The starting design was a 92-residue minibinder set against a xylose isomerase-like TIM barrel domain-containing protein from Dikarya, possibly a single domain of it.

Target sequence: MDAETPFPQQMGSSHKAAASCGFSGIELVHVDLLHHATSNGLSPLESARQIKNLCTSQNLEILSLNPLKNFEGNLSTPLEERLHVASGWIDLAVAAGAKFVQVPSQFLQHSTDDDGVIIPELQALADLAAQSRVSIAYEPVAFAAFHAQWQDGLRVVKSVGRPSFKLCLDSFHIHSRLWGDPYAHTGQLPNGET

Starting binder sequence: MEEKGYYDIRLMFMLGVDDEDDNLEVEIFVKENFPPKNPKQLEKTEEILEEFKEEVDKVGFENLTEEEFAKLLEEMGKLYLKFRKKIREVQS

Backbone model:
């Protein structure tokens, strides 16, 4: 998938536009993919392909597959098993035409934030995804104990040091912390209706 | 699945780093949902969404330090909140 858009050209001189604006797209939620597969008697891969075709018919692009939870520092599951699961997620992302697999920062109680553990694990994940031209979107979540601030997440991304491993900041997680919208993560209306 | 009166827009920022300097490679994506089956004022909602995408496309930036990105994030937040309010008012 070509991530380049006409946005850099609209921003003036193309040789000095240092950043790029990606295309718009939807976030594909893994449980919804599995529900679609079950409801239609499809494998998950067949479901991903059909969802891609449906989105294309509506001029929608699939940006990401979300969420590959509980990856880094997980003390309950061996890394090789976690990478095997991740390889399946990467295959689904490819079938859906998604550019990213979103990985929320760790929030399990039985986990570690030790850089000596998490950085090599995330490097392995990023390298696995890169084999299929997929990037990992590492997302600091508002309820995470270790990496709730975007600056903390950026430190992790810098330490991982892979083009295929990027910091992801989602407006859902930033509203209450950065932009002053107290209802952003709850979905409540301004008047207290739920 | 029908949402209670919302057809939300969302932003996603993807930040890559270059090991050779402090600059950030920033990508900004507008996240969309499948349209709800029976959204209020679908045509107006889609017009607002297209306007939002155009405003996001107009945002200009160069190589960004962390401090410059923090400023960009604040500016994008203002744009996002403005348009989210417009959509919620049409959908209410």
């Amino acid at each position: 998938m070509d991530a380049e858009t006409p946005f850099p050209q609209q921003m003036g001189s193309s040789h000095k536009a240092a950043a790029s604006c990606g295309f718009s797209g939807i976030e594909l939620v893994h449980v919804d993919l599995l529900h679609h597969a079950t409801s239609n008697g499809l494998s998950p891969l067949e479901s991903a392909r059909q969802i891609k075709n449906l989105c294309t018919s509506q001029n929608l692009e699939i940006l990401s597959l979300n969420p590959l939870k509980n990856f880094e520092g997980n003390l309950s599951t061996p890394l090789e098993e976690r990478l095997h699961v991740a390889s399946g997620w990467i295959d689904l992302a490819v079938a859906a035409g998604a550019k990213f697999v979103q990985v929320p920062s760790q929030f399990l109680q039985h986990s570690t934030d030790d850089d000596g553990v998490i950085i090599p694990e995330l490097q392995a994940l990023a390298d696995l995804a890169a084999q299929s031209r997929v990037s990992i979107a590492y997302e600091p979540v508002a309820f995470a104990a270790f990496h709730a601030q975007w600056q903390d997440g950026l430190r992790v991304v810098k330490s991982v040091g892979r083009p295929s491993f990027k910091l992801c900041l989602d407006s859902f997680h930033i509203h209450s912390r950065l932009w002053g919208d107290p209802y952003a993560h709850t979905g409540q209306l301004p008047n207290g209706e739920t | 699945m029908e949402e209670k009166g919302y057809y939300d827009i969302r932003l996603m920022f993807m930040l890559g780093v270059d090991d050779e300097d402090d600059n950030l490679e920033v990508e900004i994506f507008v996240k969309e949902n499948f349209p709800p089956k029976n959204p209020k004022q679908l045509e107006k909602t889609e017009e607002i969404l297209e306007e939002f995408k155009e405003e996001v496309d107009k945002v200009g930036f160069e190589n960004l330090t962390e401090e410059e990105f923090a400023k960009l994030l604040e500016e994008m937040g203002k744009l996002y909140l403005k348009f989210r309010k417009k959509i919620r008012e049409v959908q209410s």

The binder's first strand paired, backbone to backbone, with target Leu167, Leu169 and Ser171, and its second strand with target Gly25. Its second helix lay across target Trp150, Leu154, His175 and Trp179. All structures and effects described here were predicted rather than measured and may not reflect real binding. Each trial modified the best design so far, termed the baseline.

In trial 1, applying Glu27→Asp + Tyr80→Ala + Arg84→Leu to the binder lowered predicted binding. Binder Asp27 kept the salt bridge to target Lys166. On the second helix, however, Tyr80 had rested on target Ser171, His175 and Trp179, Arg84 had paired with target Asp181, and both had hydrogen-bonded to His175. Alanine and leucine replaced none of this, which probably explained the decline.

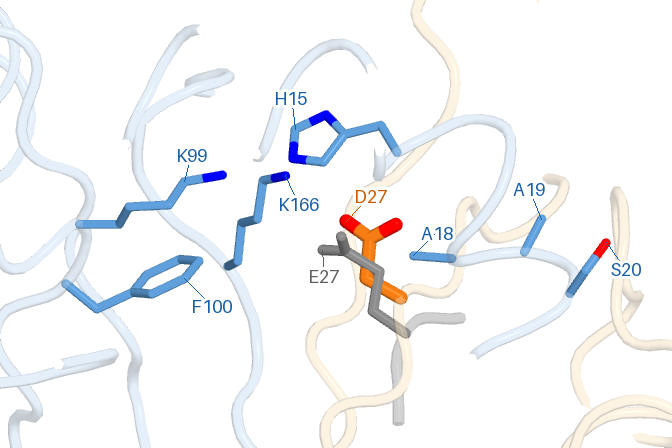
Binder Glu27→Asp, with the old side chain in gray, the new one in orange and target residues, including Lys99, Phe100 and Lys166, in blue. Throughout, dashed lines are the polar contacts of just the one model drawn; the description keeps to bonds found in a majority of the models.

Predicted binding strength for the Leu11→Arg + Arg84→Val variant (trial 2) was far below the baseline. Binder Leu11 had bonded through its backbone to target Ser171, and valine could not reproduce the polar bonds of Arg84. The variant could not be placed reliably on the target, so no new contacts were available to explain the loss.

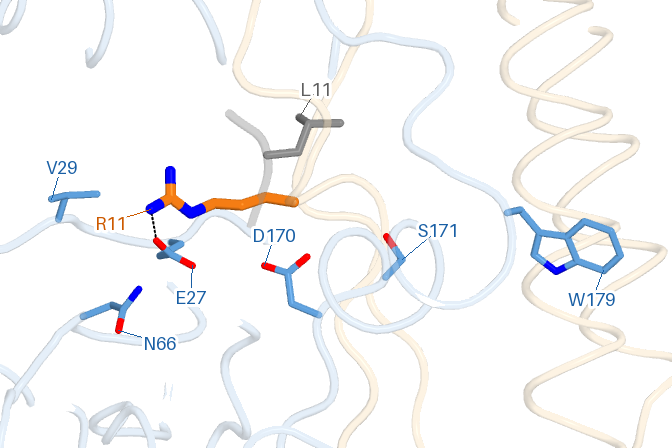
Binder Leu11→Arg with target Glu27, Asp170, Ser171 and Trp179.

The computed verdict on Lys31→Val + Tyr80→Trp (trial 3) was improved binding. On the second strand, Lys31 had formed salt bridges with target Glu27 and Asp170. Valine, a branched residue suited to strands, instead met hydrophobic target Ile26, while binder Arg10 paired with target Glu27 in the shifted pose. Trp80 lost the tyrosine's hydrogen bond but spread its larger ring over target Ser171, Phe172 and His175. Either substitution may have helped, and both entered the baseline.

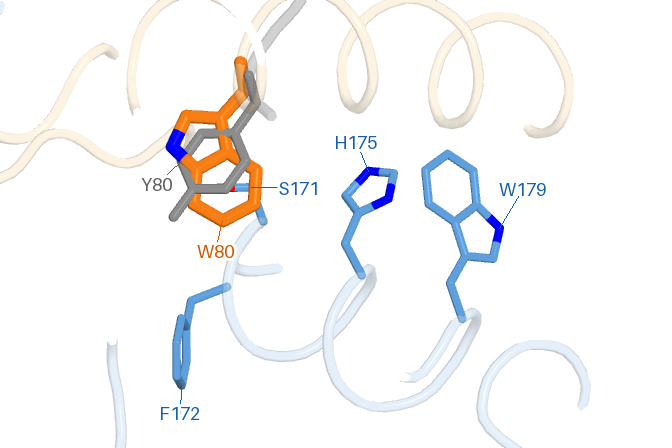
Binder Tyr80→Trp with target Ser171, Phe172, His175 and Trp179.

When Leu15→Glu + Glu66→Tyr was applied in trial 4, predicted binding fell sharply. Glu15 preserved the first strand's backbone bond to target Leu167 but put a carboxylate against that leucine and target Leu169, where shedding water would probably be costly. On the second helix, Tyr66 stayed on target Leu154 but exchanged a salt bridge to target Lys158 for a hydrogen bond.

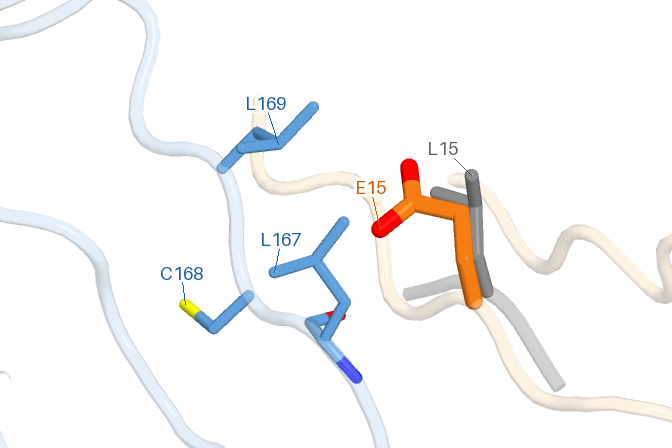
Binder Leu15→Glu with target Leu167, Cys168 and Leu169.

Modelled binding for Glu62→Asn + Ala70→Ile (trial 5) seemed about level with the baseline, which was retained. Binder loop position 62 had no lasting contact in either form. On the second helix, Ile70 leaned on target Trp150, which alanine had only grazed, but the added hydrophobic contact brought no evident benefit.

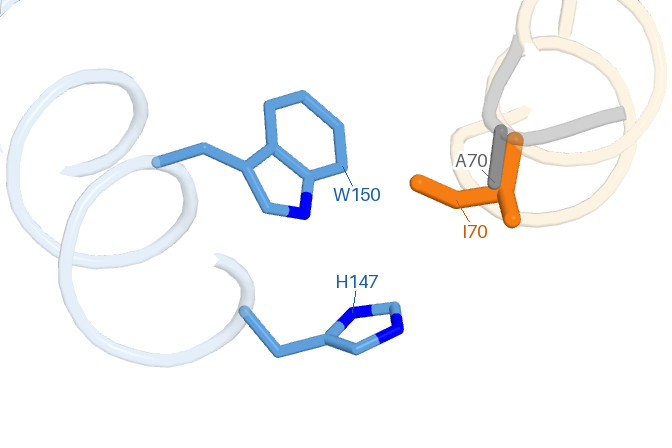
Binder Ala70→Ile with target His147 and Trp150.

For Lys4→Arg + Glu32→Asp + Trp80→Leu (trial 6), the verdict was weaker predicted binding. Binder position 4 remained off the interface, and Asp32 lost the backbone bond that glutamate had made to target Gly25. Leu80 only brushed target Ser171 and His175 and no longer reached Phe172. Leucine may have been too small for a patch previously covered by a broad ring, although its effect was not isolated.

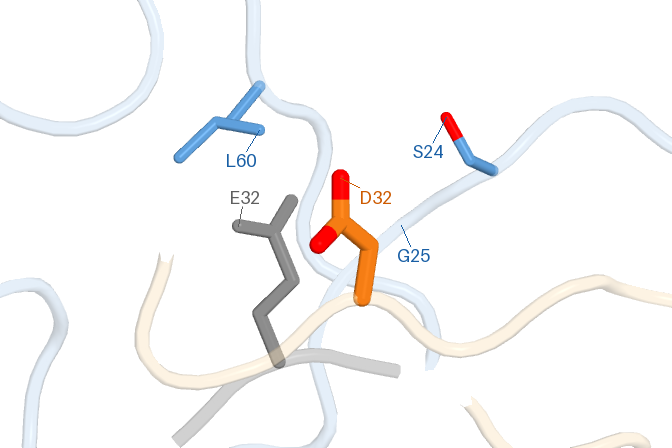
Binder Glu32→Asp with target Ser24, Gly25 and Leu60.

With Glu32→Pro + Leu49→Ile applied in trial 7, predicted binding stayed roughly flat, and the baseline stood. Position 49, on the binder's first helix, engaged the target in neither form. Proline lacks a backbone amide hydrogen, and pairing with target Gly25 disappeared at both Pro32 and nearby binder Val30. The contacts did not explain why this cost so little.

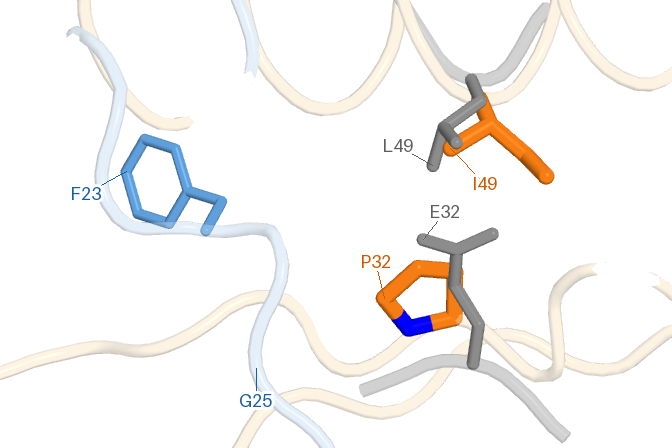
Binder Glu32→Pro + Leu49→Ile with target Phe23 and Gly25, the old binder overlaid on the new pose.

Computed binding strength for Leu11→Gly + Met14→Leu + Glu25→Asp (trial 8) was much lower than for the baseline. Gly11 kept the bonds to target Ser171, though glycine's flexibility may have loosened the first strand. Met14 had fitted against target Phe100, Ala137 and Cys168, whereas the shorter, branched leucine missed Ala137. Binder position 25 formed no persistent contact, but the salt bridge from binder Glu27 to target Lys166 was lost as the pose moved.

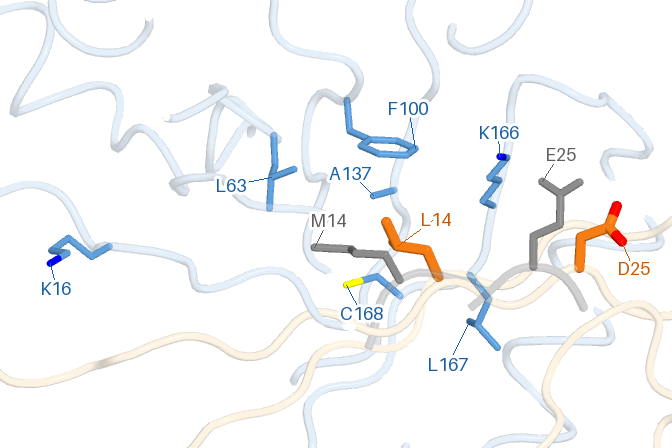
Binder Met14→Leu + Glu25→Asp with target Phe100, Ala137, Lys166 and Cys168.

The modelled verdict on Phe13→Ile + Asn33→Lys + Glu46→Arg (trial 9) was essentially steady binding, and none was adopted. Ile13 gave up the ring's contact with target Leu169 while keeping the backbone bond to it, suggesting that the ring was dispensable. Binder positions 33 and 46 had no stable target partner before or after.

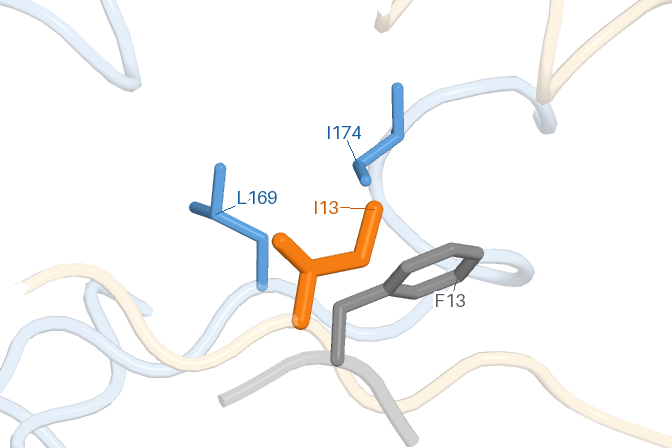
Binder Phe13→Ile with target Leu169 and Ile174.

Applying Arg10→Ser + Val17→Pro + Glu32→Pro in trial 10 reduced predicted binding. Ser10, on the first strand, touched target Phe172 but could not replace arginine's salt bridges to target Glu27 and Asp170. Pro17 kept the loop's contact with target Lys158, and Pro32 again lost the bond to target Gly25. Because Pro32 had been tolerated in trial 7, the missing positive charge was a likelier cause.

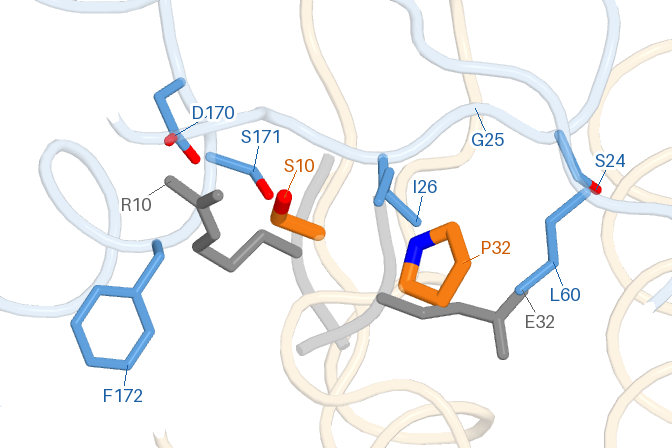
Binder Arg10→Ser + Glu32→Pro with target Gly25, Ile26, Asp170 and Phe172.

Expected binding for Met1→Tyr + Glu3→Gln + Phe29→Ile (trial 11) was far weaker than for the baseline. Tyr1 newly reached target Gln188 and Leu189, while Gln3 lost a marginal contact with target Gly187. On the second strand, Ile29 kept target Phe23 and Leu63 but traded Phe100 for Ser24. Binder Glu27, Val31 and Glu32 also lost contacts, so the aromatic ring may have helped seat the whole strand.

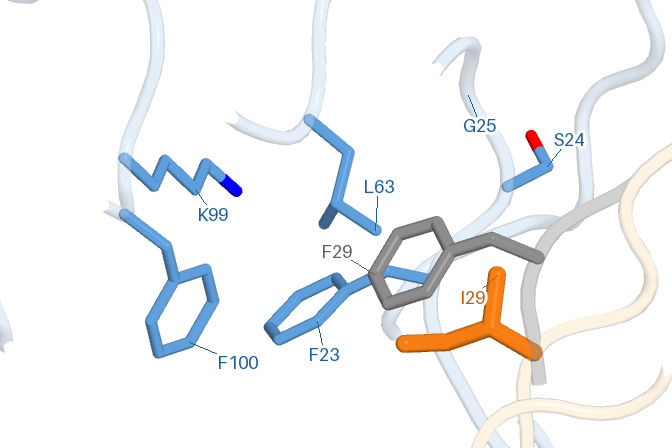
Binder Phe29→Ile with target Phe23, Ser24, Leu63 and Phe100.

For Leu24→Pro + Val31→Lys + Phe61→Ile (trial 12), the computed verdict was greatly worsened binding. In the binder's loops, Pro24 lost leucine's hold on target Leu154, and Ile61 lost a faint contact with target Ala19. Lys31 left target Ile26 and regained its salt bridges to target Glu27 and Asp170, while binder Arg10 lost its own to that glutamate. Hydrophobic packing had apparently been exchanged for a redundant charge.

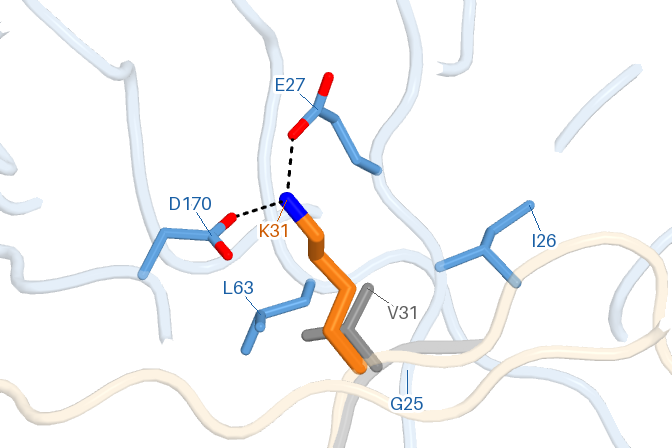
Binder Val31→Lys with target Ile26, Glu27 and Asp170.

When Phe13→Ile + Met76→Leu was applied in trial 13, predicted binding hardly changed, and the baseline was kept. Ile13 again held target Leu169 by the backbone alone, and Leu76, on the second helix, came just within reach of target Trp179. Binder Trp80 slipped off target Ser171 and His175, perhaps offset by contacts from binder Ala70 to target Trp150 and from binder Leu73 to target Trp179.

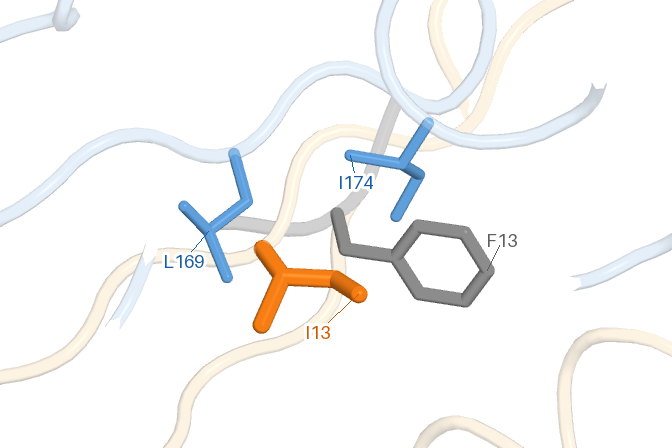
Binder Phe13→Ile beside target Leu169 and Ile174.

Predicted binding strength for Val30→Tyr + Val31→Glu (trial 14) was below the baseline. Val30 had made backbone bonds to target Phe23 and Gly25, whereas tyrosine lay against target Cys21 instead. Glu31 gave up firm packing on target Ile26 and brought a negative charge near target Glu27. Binder Glu32 also lost its backbone bond, consistent with the second strand coming loose.

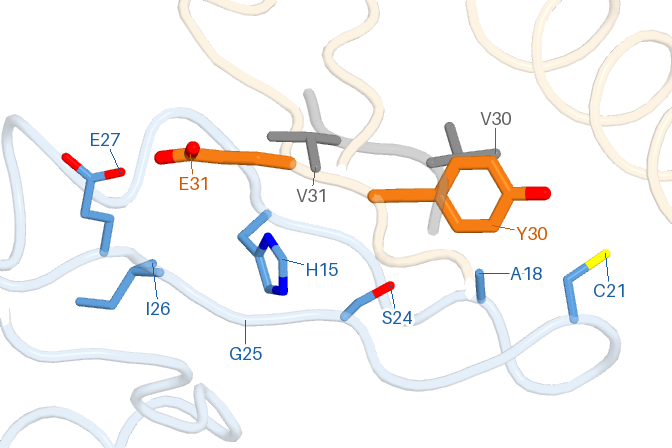
Binder Val30→Tyr + Val31→Glu with target Cys21, Gly25, Ile26 and Glu27, the old binder overlaid on the new pose.

The verdict on Met14→Leu + Lys53→Tyr (trial 15) was poorer modelled binding. Leu14 touched target Phe100, Lys166 and Cys168 but missed Ala137, and binder Glu27 and Phe29 lost target Lys166 and Phe100, respectively. These losses echoed trial 8, suggesting that methionine's reach mattered. On the first helix, Tyr53 swapped a hydrogen bond to target Ser24 for contacts with target Ser14 and Ala18, which may also have contributed.

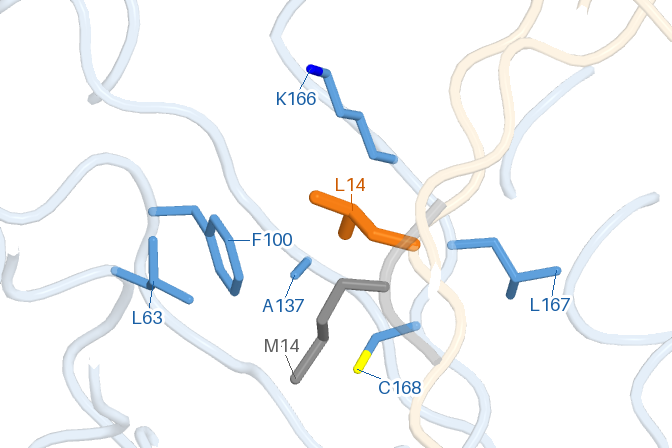
Binder Met14→Leu with target Phe100, Ala137, Lys166 and Cys168.

With Phe13→Ile + Leu15→Ala + Glu46→Arg applied in trial 16, predicted binding rose, and all three joined the baseline. Ile13 and Ala15 shed side-chain packing on target Leu169 and Leu167 but kept their backbone bonds, while Arg46 grazed target Leu60. The binder resettled, bringing its Val17 to target Gly161, its Asn33 to the backbone of target Glu27 and its Lys53 to target Cys21. Less bulk at position 15 may have allowed this, since the other two substitutions gave no gain in trial 9, although that variant also carried Asn33→Lys.

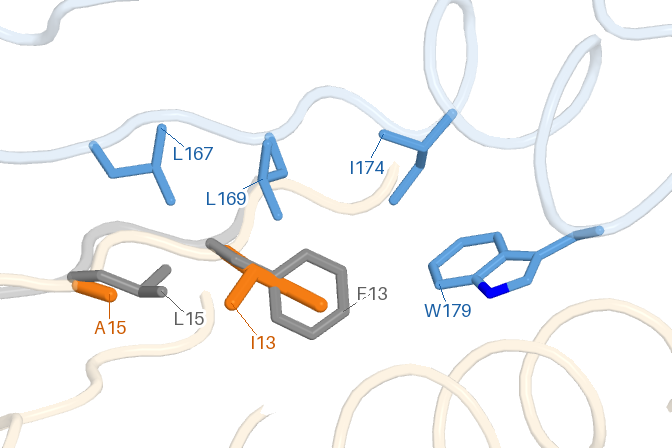
Binder Phe13→Ile + Leu15→Ala with target Leu167, Leu169, Ile174 and Trp179.

Computed binding for Val31→Leu + Glu66→Tyr + Trp80→His (trial 17) was lower than for the new baseline. Leu31 extended beyond target Ile26 to Phe23, Gly25 and Leu63, and His80 added a hydrogen bond to target His175. Tyr66 gained target Trp150 but again forfeited the salt bridge to target Lys158. That loss, with the disappearance of the new contacts of binder Val17 and Asn33, may have outweighed the extra packing.

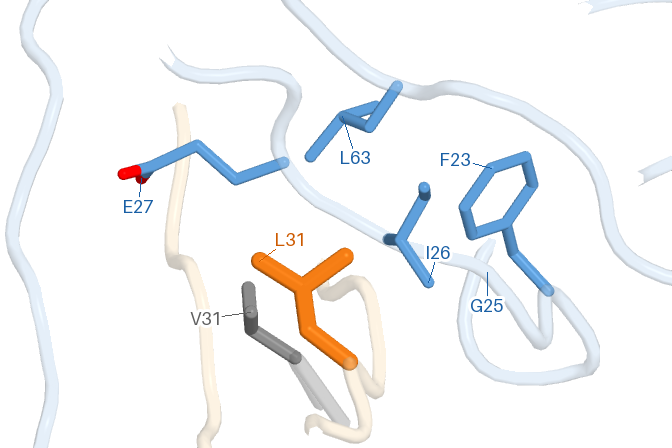
Binder Val31→Leu with target Phe23, Gly25, Ile26 and Leu63.

For Arg10→Ser + Pro35→Val (trial 18), the predicted verdict was worsened binding. The pose held, but Ser10 only skimmed target Ser171 and left target Glu27 and Asp170 without their arginine partner. Val35 lost the loop proline's contact with target Leu60. As in trial 10, the result suggested a role for the charge at binder position 10 without isolating it.

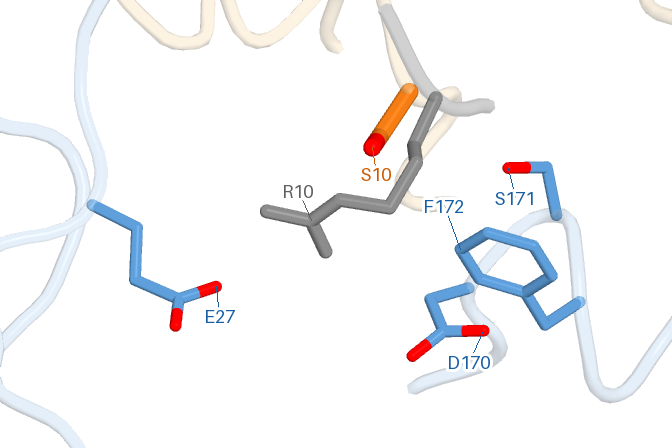
Binder Arg10→Ser with target Glu27, Asp170, Ser171 and Phe172.

The best design overall came from trial 16. It carried Phe13→Ile + Leu15→Ala + Lys31→Val + Glu46→Arg + Tyr80→Trp and was predicted to bind better than the starting design, through a confidently modelled interface.

Final binder sequence: MEEKGYYDIRLMIMAGVDDEDDNLEVEIFVVENFPPKNPKQLEKTREILEEFKEEVDKVGFENLTEEEFAKLLEEMGKLWLKFRKKIREVQS

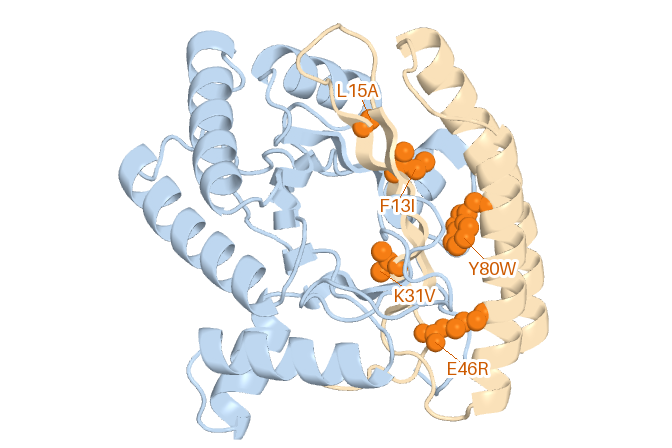
The final complex, with the target in pale blue, the binder in pale orange and side chains differing from the start as orange spheres.

Overall, the predictions favored a binder whose positions 11, 13 and 15 paired through the backbone with target Ser171, Leu169 and Leu167, with a second strand running along target Gly25. Isoleucine sufficed at binder position 13 and alanine at 15. Hydrophobic shape seemed to matter more at binder Met14, which reached target Ala137, at binder Phe29, against target Phe23, Leu63 and Phe100, and at binder Val31, on target Ile26. The favored design also set a broad aromatic ring at position 80 against target His175 and matched charges, with binder Arg10 facing target Glu27 and Asp170, and binder Glu27 and Glu66 facing target Lys166 and Lys158.

The predictions disfavored binders with an acid at position 15, either charge at 31, serine at 10, leucine at 14, isoleucine at 29, tyrosine at 30 or 66, or a smaller side chain at 80. Variants lacking binder Leu11, Leu24, Pro35 or Arg84 also fared worse. Because every trial combined substitutions, these preferences at individual positions remained inferences.